# Point mutations in a minibinder against a YopX domain protein

The target was a YopX protein domain-containing protein from Ligilactobacillus ruminis, and the sequence used may be one domain of it.

Target sequence: MTKWRIYLDDPLMIHDDRSGYDDEADFLYLYSNDQKDFENAAFIPFDEIKPVSGHTIECKGYVNAKRIGYVQEMEDE

Starting design, an 89-residue minibinder: SNELSPGARVLFLIIYFNADRDTYDFEVEDDDGAIVIIRVSARLFNALADYITFIYVDDDGNLVLRLKDDDGDPYRIHIDADGRIVRIN

Computed backbone of the complex, before any changes:
Amino acid sequence: MTKWRIYLDDPLMIHDDRSGYDDEADFLYLYSNDQKDFENAAFIPFDEIKPVSGHTIECKGYVNAKRIGYVQEMEDE
Amino acid sequence: SNELSPGARVLFLIIYFNADRDTYDFEVEDDDGAIVIIRVSARLFNALADYITFIYVDDDGNLVLRLKDDDGDPYRIHIDADGRIVRIN
Repeated sequence: MTKWRIYLDDPLMIHDDRSGYDDEADFLYLYSNDQKDFENAAFIPFDEIKPVSGHTIECKGYVNAKRIGYVQEMEDE
Repeated sequence: SNELSPGARVLFLIIYFNADRDTYDFEVEDDDGAIVIIRVSARLFNALADYITFIYVDDDGNLVLRLKDDDGDPYRIHIDADGRIVRIN
């Protein structure tokens, strides 16, 4: 399973309803074996959120492709 | 019933266009085995699409559309499993 990091071109505030926590999303992660899942989509799926000041959160959703800068394939190490 | 288990983790969230209903269907599965399809009018979704930044499902099982208005101020539209807008904040 390939891990992709999605860089946002603009700060995106997240609100964690469970904890009431607000933070900026630094980047998102997507696990996908097929680049076609996201390369031309208007809304890009994601599986995890990495906040600026915290640990990665499991949170599935979609982000508007207009809000991303680029997508990077992550190495296994 | 047509609802997600309270507090359950979302395993699966898929958007697809339903041409027969003229809706975007959000298929949601949680880790308790519940499967719900939340249908949003395609006319409504398309009108909002350029403003939507973020889409997810909250702990109450509602679909949340996070948007920025023309001034860049964030707000959210909450849609329940029946496709009804239940909150805007």

The modelled site lay mainly on the target's strands, including M13 to H15, F43, F46 and G61 to N64, and extended to nearby loops and the helical residues K66 and R67. All structures, and all gains, losses and neutral effects, were computed rather than measured. Each mutation was made on the current lead, initially the starting design, and compared with it.

Trial 1. I55W replaced an isoleucine in binder strand 4 that packed against target F43 and Y62 and paired with the Y62 backbone. The predicted effect was to reduce binding. The variant could not be placed reliably on the target, perhaps because tryptophan was too bulky to let the backbones pair.

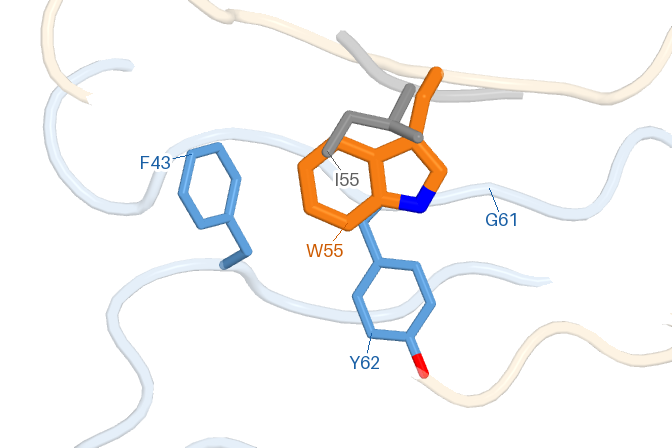
I55W laid onto the earlier design's pose, with the old side chain gray, the new one orange and target F43, G61 and Y62 blue. The close-ups each come from a single predicted structure, whose polar contacts are dashed; a bond that most other predictions lack is treated as absent in the text.

Trial 2. I52F changed a binder loop residue that lay against target F43 and made a backbone hydrogen bond to N64. With this mutation, the computed affinity fell. No dependable binding arrangement emerged, suggesting that a rigid ring fitted poorly here.

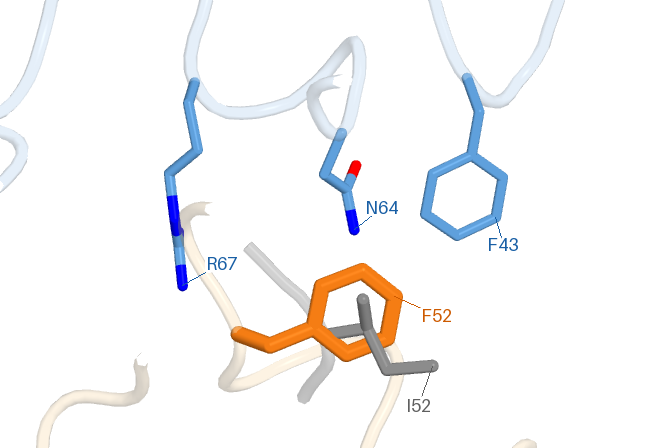
I52F with target F43, N64 and R67.

Trial 3. Y56S removed a ring from binder strand 4 that only grazed target H15, K60 and G61. In the prediction, it appeared to compromise binding. The binder's placement became uncertain, which the tyrosine's sparse contacts did not explain.

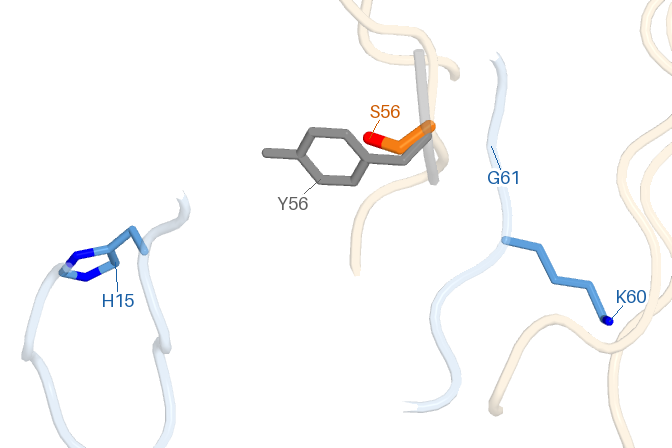
Y56S with target H15, K60 and G61.

Trial 4. A49N altered an alanine in binder helix 1 that rested on target F43 and made a backbone hydrogen bond to N64. Predicted binding dropped. No reliable complex was obtained, possibly because a larger, polar side chain was ill suited to close packing against the phenyl ring.

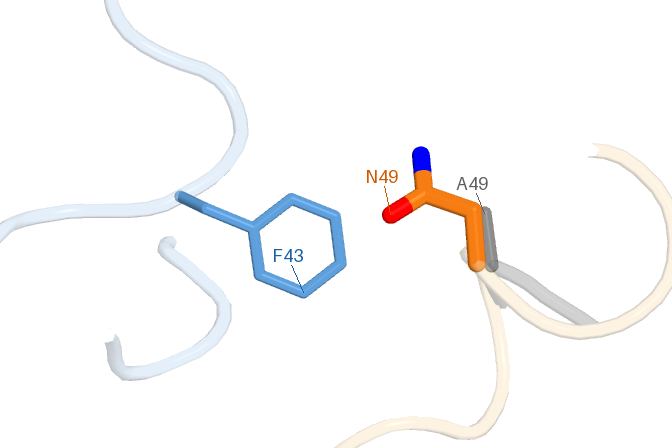
A49N laid onto the earlier design's pose, with target F43.

Trial 5. L13A shortened a leucine in binder strand 1 that met target Y62 through packing and a backbone hydrogen bond. Following this mutation, the binder was expected to bind more weakly. Its position on the target was poorly defined, and alanine was probably too short to cover the tyrosine ring.

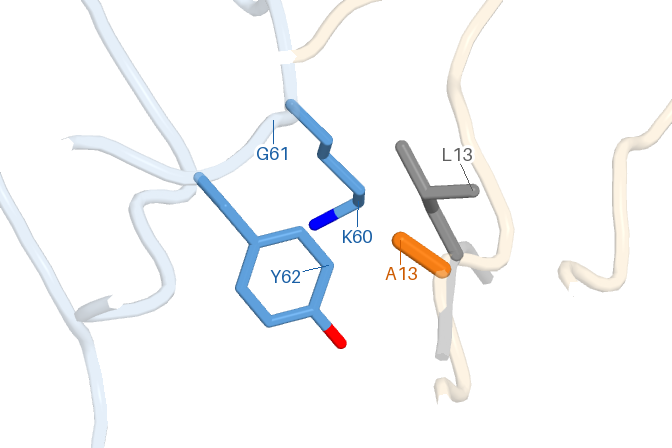
L13A with target K60, G61 and Y62.

Trial 6. R66W replaced an arginine in binder strand 5 that lay against target M13 and hydrogen-bonded to its backbone. The variant was predicted to bind more avidly than the current lead and took its place. W66 lacked that bond but packed across target M13, I14 and H15, while binder D50 gained a backbone hydrogen bond to target R67 and binder T53 reached target L12. Broader packing or removal of the charge may have helped.

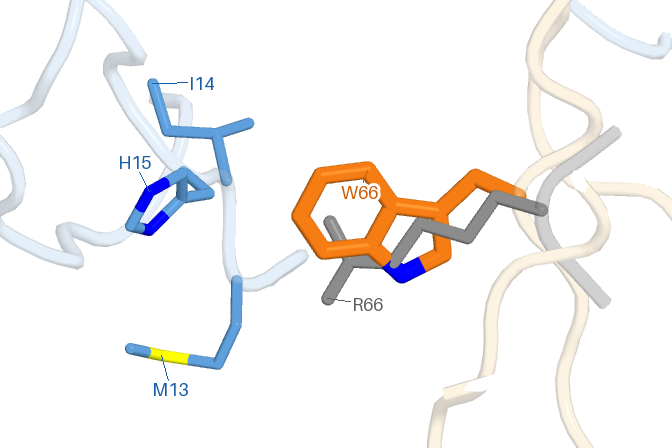
R66W with target M13, I14 and H15.

Trial 7. W66Q exchanged the tryptophan covering target M13, I14 and H15 for glutamine. The computed effect was to improve binding, and Q66 was carried forward. Glutamine gave up that packing but restored the hydrogen bond to the M13 backbone, and among other rearrangements binder R76 settled against target H15. Since both tryptophan and glutamine outperformed arginine, the position seemed to prefer an uncharged residue, ideally one that bonded to the backbone.

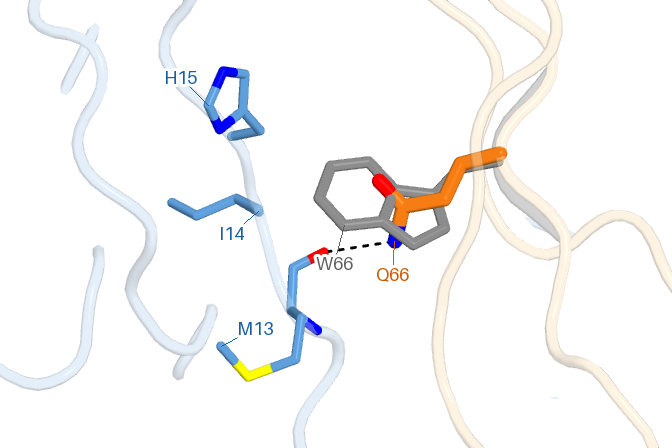
W66Q with target M13, I14 and H15.

Trial 8. V10W enlarged a binder loop residue in marginal contact with target K60. With this mutation, the predicted affinity fell. Tryptophan still only brushed K60, while binder R9 lost its salt bridge to target E58 and binder T53 left target L12. The added bulk may have disturbed the loop without adding useful packing.

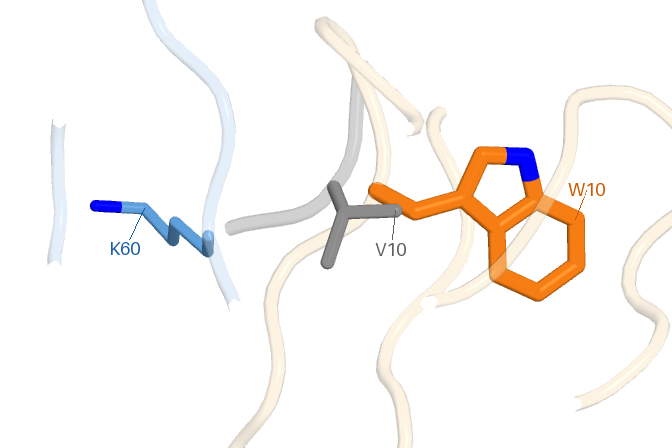
V10W with target K60.

Trial 9. I15M changed a residue in binder strand 1 that packed against target Y62. In the model, it appeared to boost binding, and the variant became the current lead. M15 reached both F43 and Y62 and made a backbone hydrogen bond to Y62, while binder L13 gained contact with target K60. The longer, unbranched side chain probably spanned the aromatic rings more easily.

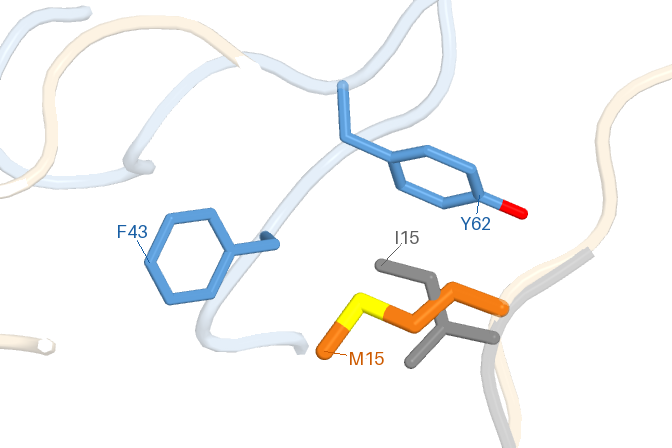
I15M with target F43 and Y62.

Trial 10. R76H replaced an arginine in binder strand 6 that rested on target H15 and formed a salt bridge with D22. Predicted binding stayed about level, and R76 was kept. Histidine made no persistent contact, but binder F54 reached target L28 and binder Y56 hydrogen-bonded to the target H15 backbone, possibly offsetting the loss.

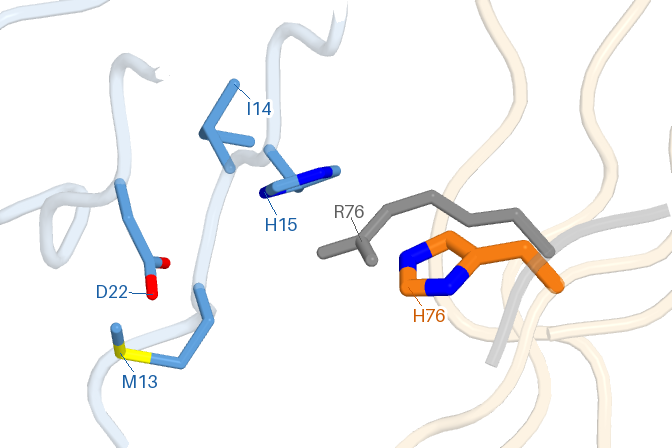
R76H with target M13, I14, H15 and D22.

Trial 11. L13D put aspartate in place of the binder leucine that now lay against target K60 and Y62. Following this mutation, the binder was predicted to bind far more weakly. D13 held no stable contact and the binder shifted, bringing its I14 onto target Y62 and separating its R9 from target E58. Together with L13A, this suggested a need for a sizeable hydrophobic side chain.

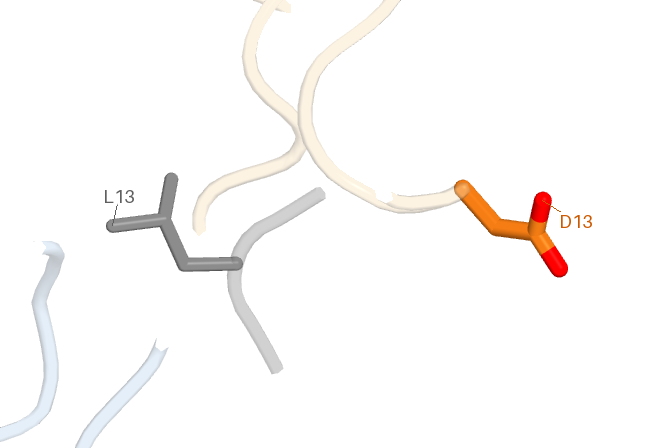
L13D with the old binder laid onto the new pose and no target residue near enough to draw.

Trial 12. R9D reversed the charge of the binder loop residue that packed and formed a salt bridge with target E58. The variant was expected to bind about as avidly as the current lead and was not adopted. D9 paired with target R18 instead, and binder K68 lost its bridge to target D10. With partners of both signs nearby, the loop apparently accommodated either charge.

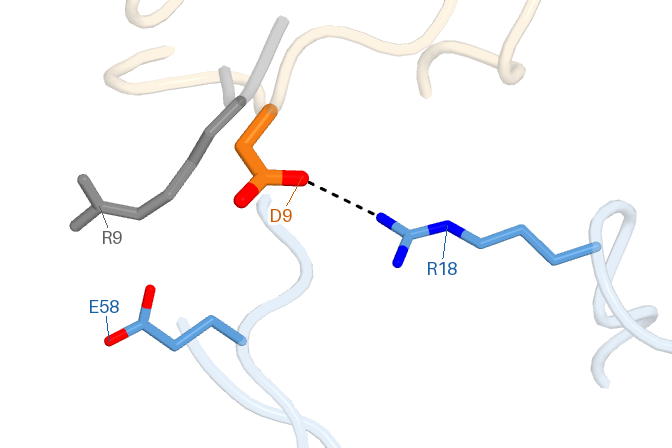
R9D with target R18 and E58.

Trial 13. K68R changed a lysine in binder strand 5 that formed a salt bridge with target D10 and lay near the like-charged R67. It did essentially nothing to predicted binding, so K68 stayed. Arginine kept both the attraction and the repulsion, probably leaving their balance intact, although binder T53 lost its packing against target R67.

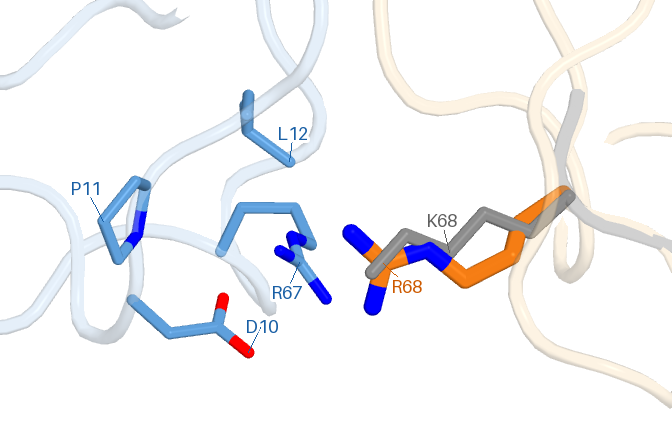
K68R with target D10, P11, L12 and R67.

Trial 14. I14F placed a ring in binder strand 1, where isoleucine only skimmed target Y62. The computed affinity stayed roughly where it was, and the current lead was retained. Phenylalanine engaged Y62 no further, and a new contact between binder Y56 and target C59 brought no evident benefit.

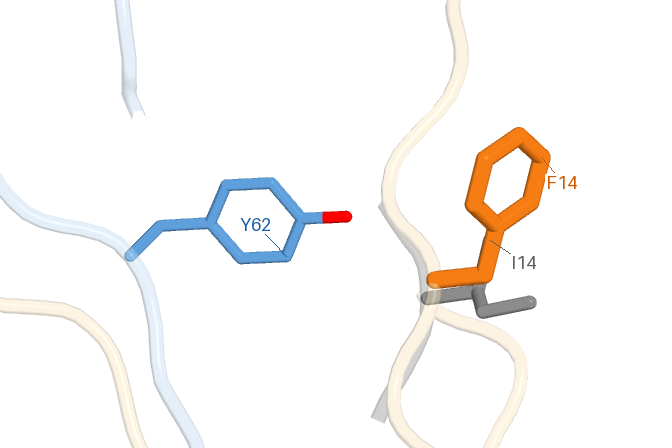
Binder I14F with target Y62.

Trial 15. I14T made the same binder residue, at the fringe of target Y62, smaller and more polar. It appeared neutral in the prediction and was not kept. Threonine also made only glancing contact, so this side chain probably contributed little to the interface.

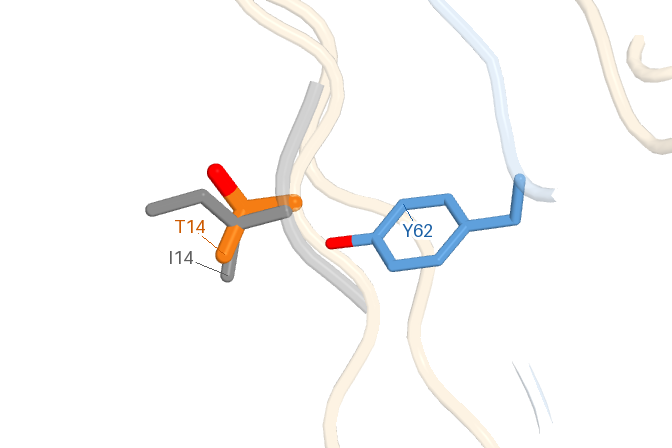
Binder I14T with target Y62.

Trial 16. F54Y added a hydroxyl to a ring in binder strand 4 that sat against target L12, I14 and F46. Predicted binding rose, and the variant became the current lead. Y54 kept those contacts, added target V63 and hydrogen-bonded to the H15 backbone, while binder K68 lost its bridge to target D10. Tyrosine likely suited a hydrophobic patch with a polar backbone group at its edge.

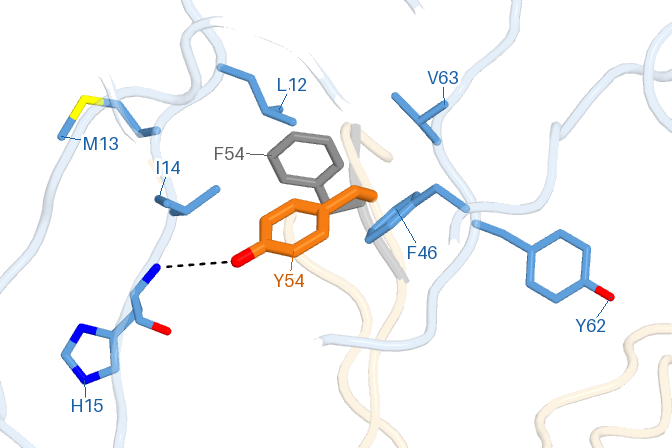
F54Y with target L12, M13, I14, H15, F46, Y62 and V63.

Trial 17. Q66E converted the binder amide that hydrogen-bonded to the target M13 backbone into a carboxylate. Following this mutation, modelled binding was far weaker. E66 scarcely reached M13, and the hydrogen bond from binder Y54 moved from the backbone of target H15 to that of M13. Charged glutamate cannot donate to a backbone carbonyl and offers little of tryptophan's packing, which may explain the large loss.

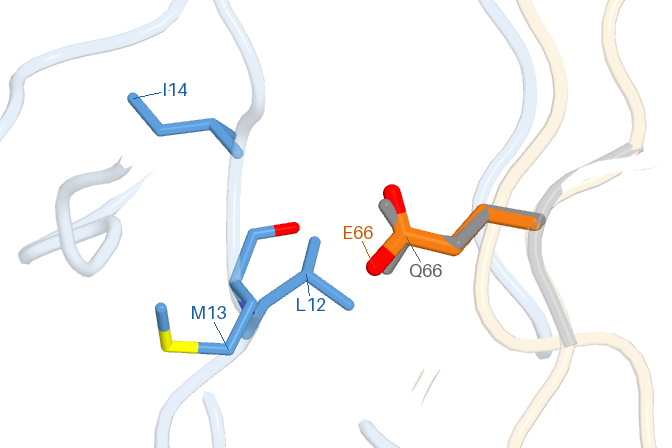
Q66E with target L12, M13 and I14.

Trial 18. K68E reversed the charge of the binder lysine that remained close to target R67. The variant was predicted to bind about as avidly as the current lead, which was kept. E68 formed a salt bridge with R67, and binder D59 gained packing and a backbone hydrogen bond with target D17. The new contacts did not explain the neutral result, although surface salt bridges often add little because water competes for the charges.

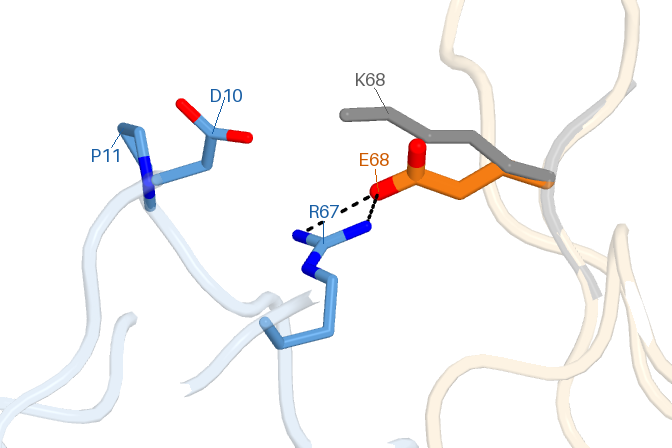
K68E with target D10, P11 and R67.

The best design came from trial 16 and carried I15M, F54Y and R66Q. It was predicted to bind far better than the starting design, with a confidently modelled interface.

Final sequence: SNELSPGARVLFLIMYFNADRDTYDFEVEDDDGAIVIIRVSARLFNALADYITYIYVDDDGNLVLQLKDDDGDPYRIHIDADGRIVRIN

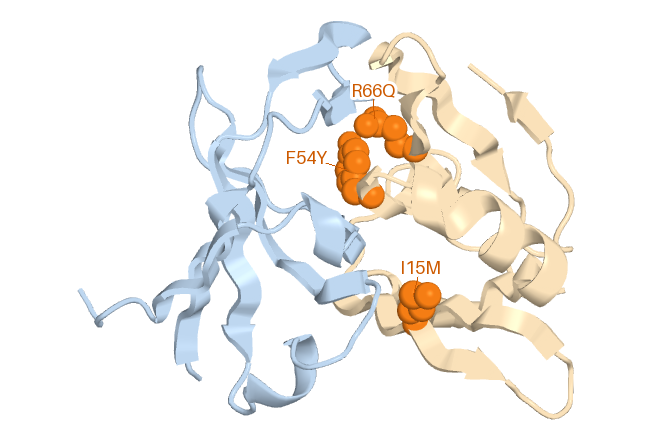
The final complex, with the target pale blue, the binder pale orange and the side chains changed by I15M, F54Y and R66Q as orange spheres.

The predictions favored a binder whose strand 4 paired with the backbone of target Y62 and N64 through I55 and T53, with hydrophobic side chains around target F43 and Y62. On the binder, this meant leucine at 13, flexible methionine at 15, small alanine at 49 and isoleucine at 52 and 55. Along target M13 to H15, they favored uncharged side chains able to hydrogen-bond to the backbone: tyrosine at binder position 54, which also supplied hydrophobic packing, and glutamine at 66.

Binder positions 9, 14, 68 and 76 tolerated the substitutions tried, without predicted gain. The predictions disfavored bulky aromatic residues at 10, 52 and 55, asparagine at 49, and shortening of L13 or Y56. The largest computed losses came from negative charge at binder positions 13 and 66.